Biochemist: The target is a DUF1330 domain-containing protein from Acidimicrobiales, possibly just one domain of it.

Target sequence: MSVYMMISYDVSDPEGFAAYNPGSLKEIFATVTKHGGAIVGAGPTDAVTGTPAQTCVCLTFPDADAARAWLDDDEYAPLKAIRYGSTTNITEYIVPAL

Starting nanobody: QVQLVESGGGLVQAGDSLRLSCAASGRTFSIYVDGWFRQALGKEREFVAVINWGGDFTYYTDSVKGRFTISRDNAKNTVYLQMNSLKPEDTAVYYCARIDFRRTPRGGYYIGETYWGQGTQVTVSS

Predicted structure:
């Protein structure tokens, strides 16, 4: 069953983050595609209720195992390290597609 | 409003060097980085290099590492791309960009607006 993966965060180090976005977008997209996924939404959040993180990326994957395999992918790992090192308030979760 | 104007493109032979300039005008009060992107005929625009205001942070796409150097002269509000050992695959329209990070009340940032130049053609013949 297809899933959405939601990744949200606040950028704490804009200069370091630039190496991830836009510096590595091609490489990031390639790792997502490797696991059968796609990015279907991204950008600043527009809070309707509550205080969500300031940025959210929405991905699709064919199932939860693929989403988890992407997040743990060895080719993604150095890119993930840039994101983790330049952001705070990080949440990453999976929602079943209807 | 930020305006960016590229110059220095042209036709060169493989192995030659070329230096691009990007003159910025207008004021930016946010944190930003400046960069170069390129677009070859029939391809999507791709990232080349980025530099922060201080000049102490740079990042390059793998295909240009060791050959291209991004630099800046803040007295002239100008960003440079020194391109050495040029190859036919470097042929593209080169765009300067300024990527603005907007601060939020909670002290974090997100990518705000990206300002683009009009581009300068670089053609590398074999």
């Amino acid at each position: 069953m297809s899933v959405y993966m939601m990744i949200s965060y606040d950028v704490s180090d804009p200069e370091g983050f630039a190496a991830y976005n836009p510096g590595s977008l091609k490489e990031i997209f390639a790792t997502v595609t490797k696991h059968g996924g796609a990015i279907v939404g991204a950008g600043p959040t527009d809070a309707v209720t509550g205080t969500p993180a300031q940025t959210c990326v929405c991905l699709t994957f064919p199932d939860a195992d693929a989403a988890r395999a992407w997040l743990d992918d060895d080719e993604y790992a150095p890119l993930k390290a840039i994101r983790y090192g330049s952001t705070t308030n990080i949440t990453e979760y999976i929602v079943p597609a209807l | 409003q930020v305006q960016l104007v590229e110059s220095g493109g042209g036709l060169v032979q493989a192995g030659d060097s070329l230096r691009l300039s990007c003159a910025a005008s207008g004021r930016t009060f946010s944190i930003y980085v400046d960069g170069w992107f390129r677009q070859a005929l029939g391809k999507e625009r791709e990232f080349v290099a980025v530099i922060n205001w201080g000049g102490d942070f740079t990042y390059y796409t793998d295909s240009v590492k060791g050959r291209f150097t991004i630099s800046r002269d803040n007295a002239k509000n100008t960003v440079y791309l020194q391109m050495n050992s040029l190859k036919p695959e470097d042929t593209a329209v080169y765009y300067c960009a300024r990527i603005d990070f907007r601060r939020t009340p909670r002290g974090g940032y997100y990518i705000g607006e990206t300002y683009w130049g009009q581009g300068t053609q670089v053609t590398v013949s074999s």

Structural biologist: Every structure and binding effect discussed here is computed, and none has been measured.

Biochemist: Numbering sequentially along each chain, what does I to T at position 31, in the binder's CDR1, do?

Structural biologist: It ranks far lower than the starting design. I31 rests against the target's P14, whereas the threonine variant has no reliable placement on the target. A smaller, more polar side chain probably makes a poor partner for the nonpolar proline ring.

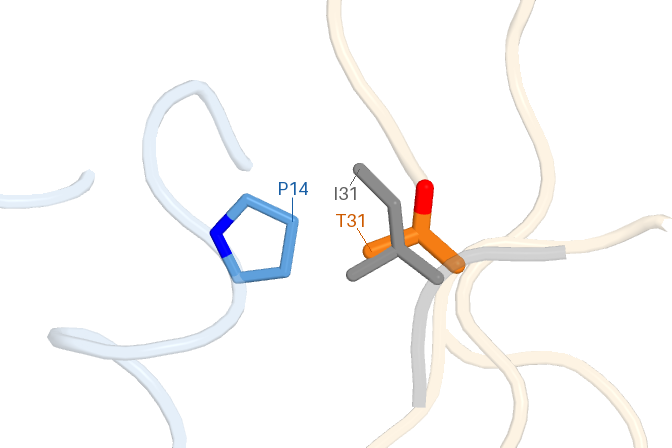
The I to T swap at binder position 31 beside target P14, with the old side chain gray, the new one orange and target residues blue. The close-ups each come from a single predicted structure, whose polar contacts are dashed; the text follows the consensus of the predictions, so the two can differ.

Biochemist: And I to Q at position 99, in CDR3?

Structural biologist: That is predicted to bind much worse. I99 lies against the target's P22, and with glutamine no dependable binding arrangement emerges. In this setting, trading a compact hydrocarbon for a flexible amide may cost too much. The starting design remains the incumbent.

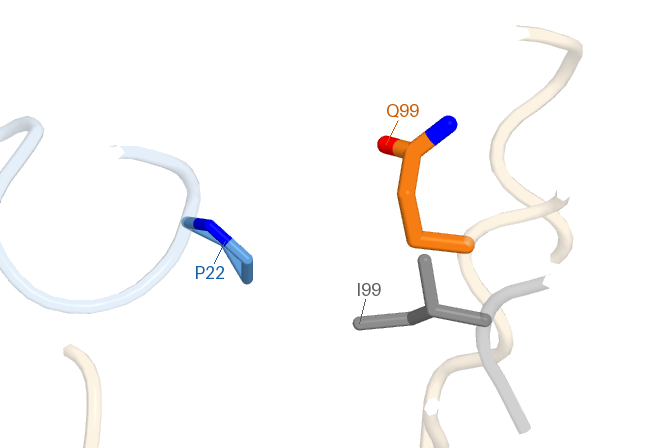
I to Q at binder position 99, shown with target P22.

Biochemist: What about F to Y at position 101, also in CDR3?

Structural biologist: It scores above the start and becomes the incumbent. F101 touches the target's P14 and F17. Tyrosine gives up F17 but stays on P14 and hydrogen bonds to its backbone, so the gain plausibly comes from adding a polar group while keeping the ring. Elsewhere, binder T104 and P105 pick up target D10 and Q54 respectively, while binder V33 loses target E15 and A18.

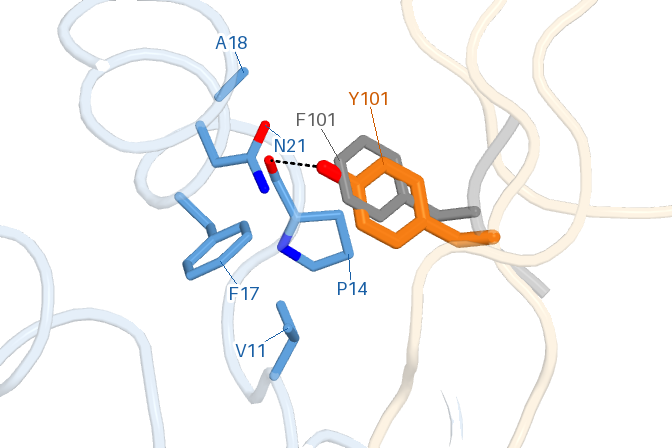
F to Y at binder position 101, among target V11, P14, F17, A18 and N21.

Biochemist: With Y101 in place, how does I to Q at position 99 fare?

Structural biologist: It ranks far below the incumbent. Isoleucine's contact with target P22 again gives way to a complex that cannot be modelled with confidence. Tyrosine at 101 is not enough to accommodate the glutamine, so I99 stays.

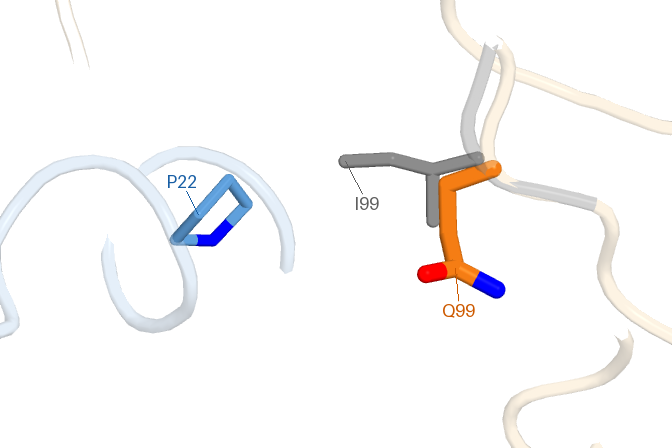
The swap from I to Q at binder position 99, next to target P22.

Biochemist: This round takes Y to F at position 109, in CDR3. What happens?

Structural biologist: The swap is predicted to be strongly deleterious. Both residues make a backbone-to-backbone hydrogen bond with target V11 and lie against V11 and P14, so their own contacts don't explain it. Nearby, though, binder T104 and R106 lose their links to target D10, and binder P105 leaves target Q54. The hydroxyl may help hold this stretch of loop in position.

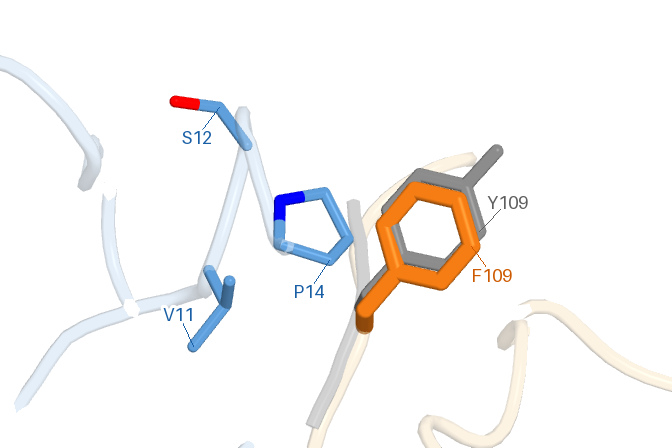
Y to F at binder position 109, with target V11, S12 and P14.

Biochemist: And Y to L at position 109?

Structural biologist: Leucine scores far below the incumbent. Where tyrosine sits on target V11 and P14, this variant yields no trustworthy model of the complex. Being hydrophobic appears insufficient here, and Y109 is kept.

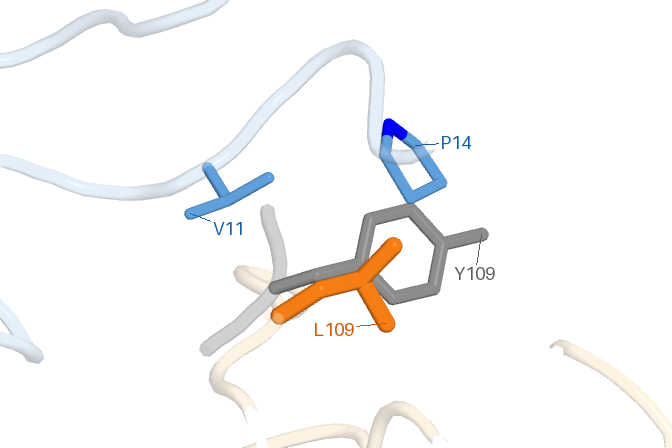
Y to L at binder position 109, near target V11 and P14.

Biochemist: What comes of G to A at position 112, further along CDR3?

Structural biologist: It is predicted to be beneficial and is carried forward. Neither residue has a stable contact with the target, so the effect is presumably indirect: alanine restricts the backbone more than glycine and could steady the loop. Binder Y101 now reaches target V11, although a salt bridge between binder E46 and target K26 disappears.

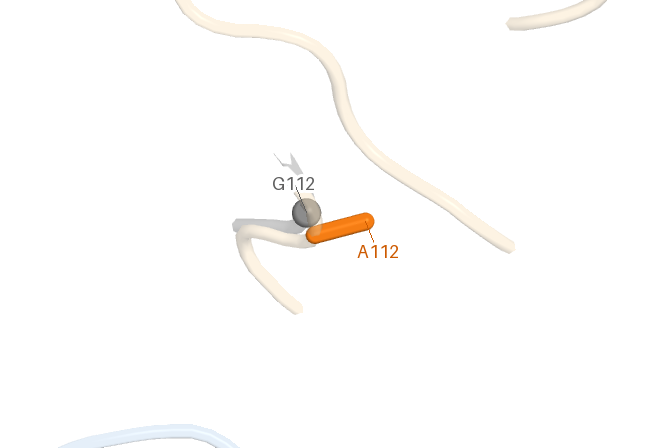
G to A at binder position 112, with no target residue close enough to draw.

Biochemist: The incumbent now has Y101 and A112. How about Y to W at position 101?

Structural biologist: Predicted binding is much worse. Tryptophan keeps target P14 but exchanges V11 for F17, and binder T104 and P105 come away from target D10 and Q54. The bulkier ring may push the loop out of place, so tyrosine stays.

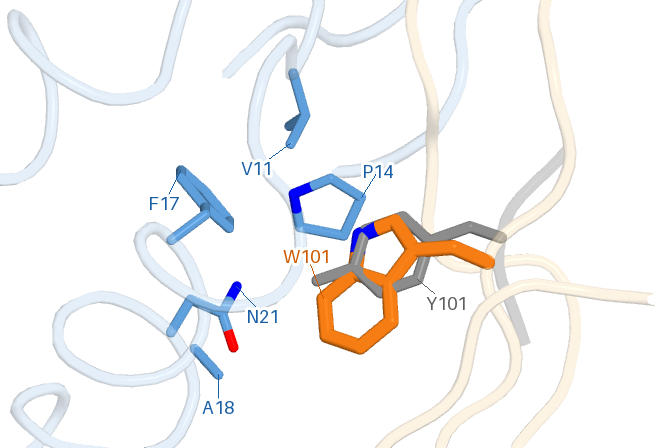
Y to W at binder position 101, surrounded by target V11, P14, F17, A18 and N21.

Biochemist: What does R to N at position 106, in CDR3, do?

Structural biologist: It is predicted to be neutral, and the incumbent stands. Arginine forms a salt bridge with target D10 and hydrogen bonds to the backbone of T51 and P52, while asparagine only grazes T51. Those bonds apparently add little overall, perhaps because water competes for them and immobilizing a long side chain has a cost.

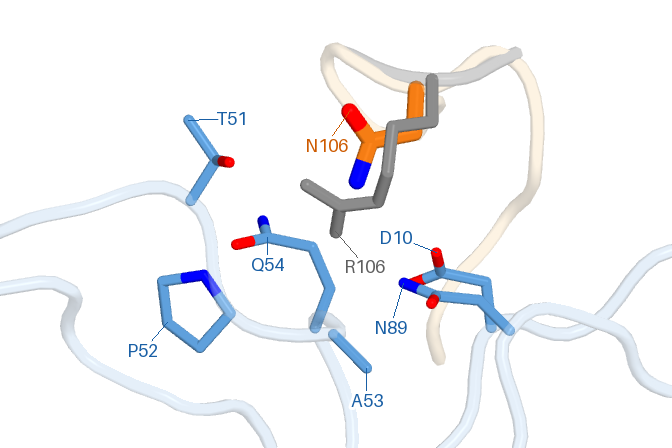
R to N at binder position 106, with target D10, T51, P52, A53, Q54 and N89.

Biochemist: And T to Q at position 104, in the same loop?

Structural biologist: That ranks far lower. Threonine touches target D10 and Q54, but glutamine retains only Q54. The backbones of binder G107 and Y109 gain hydrogen bonds to Q54, yet binder P105 loses that residue and Y101 loses target V11. Binder D62 also ends up near target E27, another negative charge. I infer that the longer side chain rearranges the fit unfavorably. T104 stays.

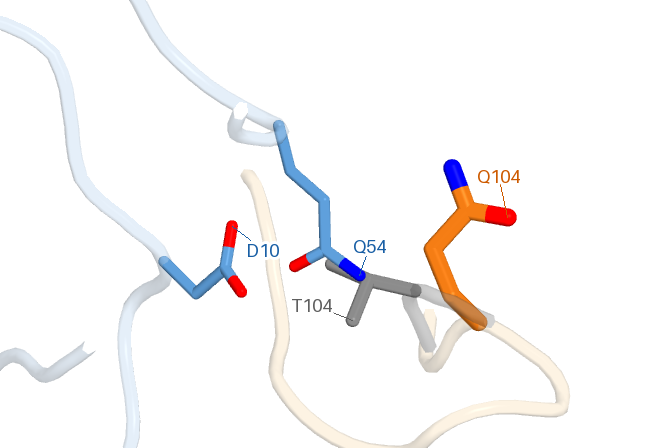
T to Q at binder position 104, beside target D10 and Q54.

Biochemist: How does Y to V at position 109 turn out?

Structural biologist: It is predicted to be very harmful, and is dropped. No convincing docked arrangement remains. Valine is short and branched near the backbone, and probably cannot cover target V11 and P14 as tyrosine does.

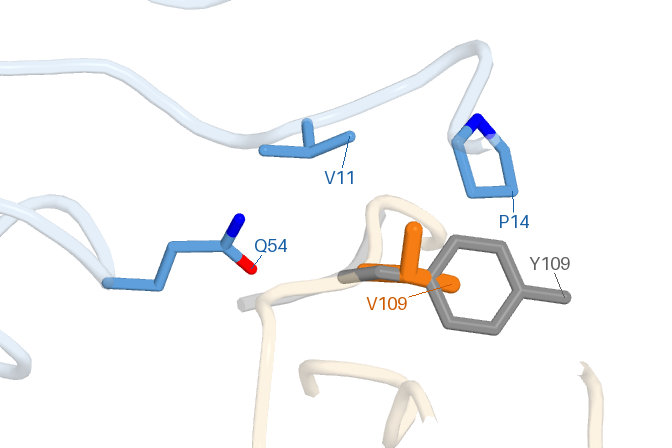
Y to V at binder position 109, shown with target V11, P14 and Q54.

Biochemist: What about I to Q at position 99, in the design carrying both Y101 and A112?

Structural biologist: Here it ranks higher and gives a new incumbent. Glutamine preserves isoleucine's contact with target P22 and adds a hydrogen bond to target N21. The salt bridge from binder E46 to target K26 returns, while binder N52 loses its grip on target E15. Only A112 distinguishes this from the previous Q99 variant, which suggests that alanine helps the loop present the amide to a partner. A swap's value can depend on the rest of the sequence.

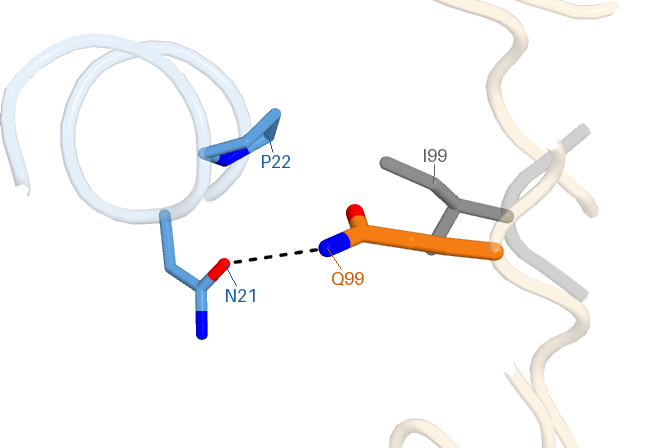
I to Q at binder position 99, alongside target N21 and P22.

Biochemist: With Q99 adopted, what does Y to W at position 101 do?

Structural biologist: It scores below the incumbent, though less severely than before. Tryptophan keeps tyrosine's contacts with target V11 and P14 and adds F17, but binder Q99 slips off target P22. Even with binder N52 bonding to target E15 again, the larger ring seems to disturb its neighbors. Y101 is retained.

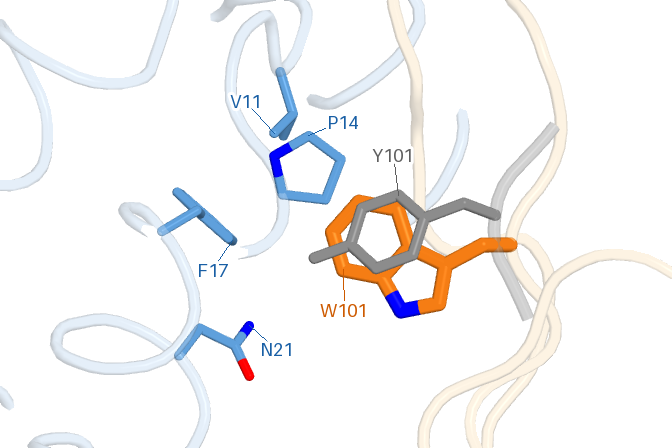
Y to W at binder position 101, with target V11, P14, F17 and N21.

Biochemist: Over in CDR2, how does N to S at position 52 do?

Structural biologist: The swap is predicted to be helpful, and it joins the incumbent. Asparagine hardly reaches target E15 at this stage, whereas serine sits against it and forms a hydrogen bond. Binder W53 also gains E15, and binder F57 gains target A18. A hydroxyl suits a carboxylate, and the shorter side chain probably lets CDR2 settle closer.

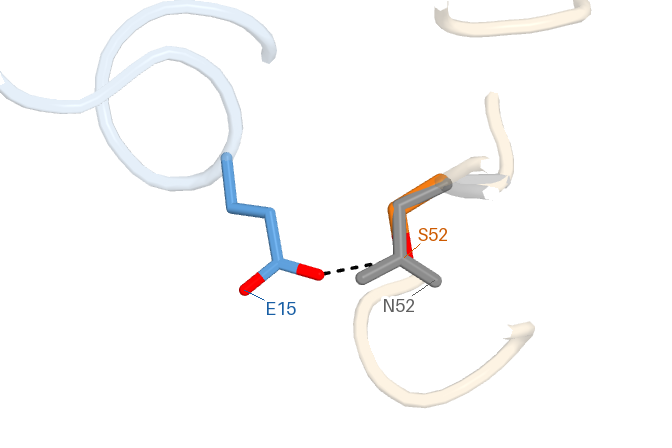
N to S at binder position 52, facing target E15.

Biochemist: And Y to D at position 109?

Structural biologist: It is predicted to bind far worse, so tyrosine stays. The model no longer places the binder with any certainty. Aspartate removes the ring and brings a charge to the nonpolar target residues V11 and P14, which is likely a poor match.

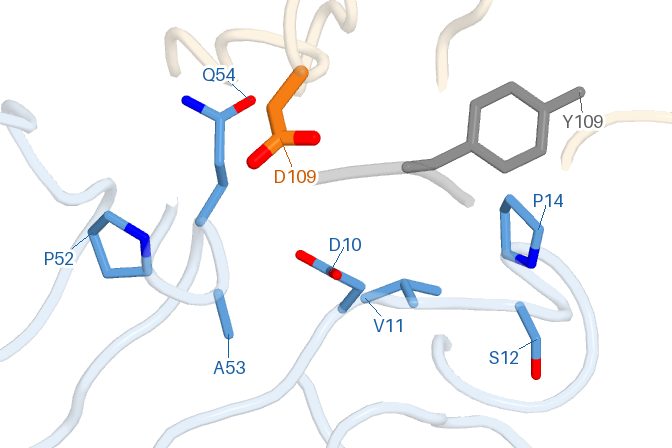
Y to D at binder position 109, overlaid on the earlier design's pose, with target D10, V11, S12, P14, P52, A53 and Q54.

Biochemist: What is the result of Y to L at position 101?

Structural biologist: Leucine ranks lower and is not kept. Tyrosine lies against target V11 and P14, but leucine merely brushes P14, and binder Y109 stops packing against V11 too. With phenylalanine and tryptophan also trailing, this site seems to favor tyrosine's particular size together with its hydroxyl.

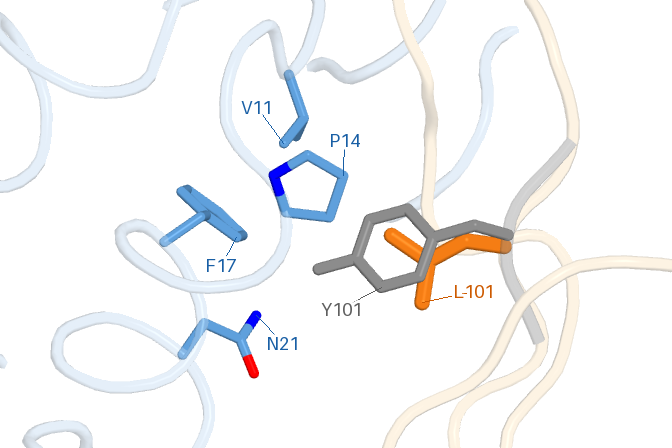
Y to L at binder position 101, among target V11, P14, F17 and N21.

Biochemist: How about Y to I at position 109?

Structural biologist: That scores well below the incumbent, a large drop. In place of tyrosine's contacts with target V11 and P14, there is no credible bound structure. A backbone hydrogen bond could in principle survive all these swaps, so their losses suggest that the whole tyrosine side chain supports the fit.

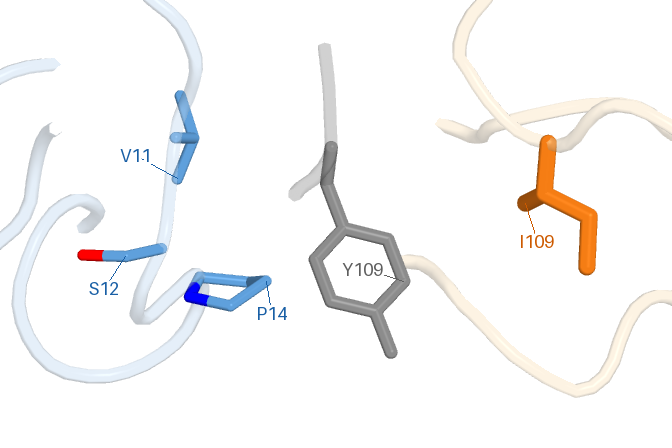
Y to I at binder position 109, superimposed on the earlier design's pose, with target V11, S12 and P14.

Biochemist: And F to V at position 57, in CDR2?

Structural biologist: It ranks about level, leaving the incumbent unchanged. Phenylalanine touches target E15 and A18, and valine only E15. Binder V50 also loses A18, but binder Y59 shifts from target G23 to A18 and hydrogen bonds to the E15 backbone, which may compensate.

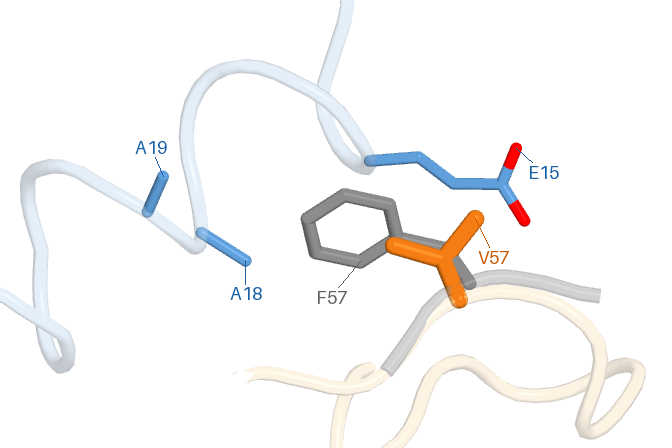
F to V at binder position 57, near target E15, A18 and A19.

Biochemist: Which design comes out best overall?

Structural biologist: The one with S52, Q99, Y101 and A112. It ranks far higher than the start, and its interface is predicted with confidence.

Final sequence: QVQLVESGGGLVQAGDSLRLSCAASGRTFSIYVDGWFRQALGKEREFVAVISWGGDFTYYTDSVKGRFTISRDNAKNTVYLQMNSLKPEDTAVYYCARQDYRRTPRGGYYIAETYWGQGTQVTVSS

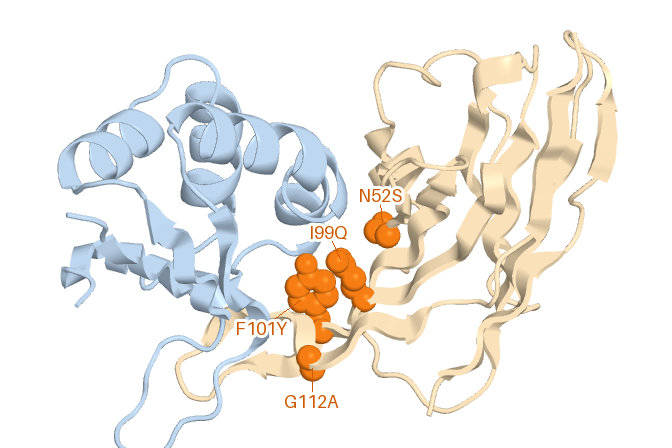
The whole final complex, with the target pale blue, the binder pale orange and side chains that differ from the start as orange spheres.

Biochemist: So what does this target want from a binder?

Structural biologist: The predictions favor covering the target's V11 and P14 with tyrosines at binder positions 101 and 109, the latter also pairing with the V11 backbone, and with a nonpolar isoleucine at 31 beside P14. They favor a compact threonine at 104 against target D10 and Q54, and a small hydroxyl at 52 for target E15. Glutamine at 99 suits target N21 and P22, but only once alanine is present at 112. Binder F37 and F47 also rest on P22, though neither is varied here.

Binder positions 57 and 106 each tolerate the smaller residue tried. What the predictions warn against is replacing either of those tyrosines, even conservatively, putting threonine at 31 or glutamine at 104, and pairing Q99 with glycine at 112.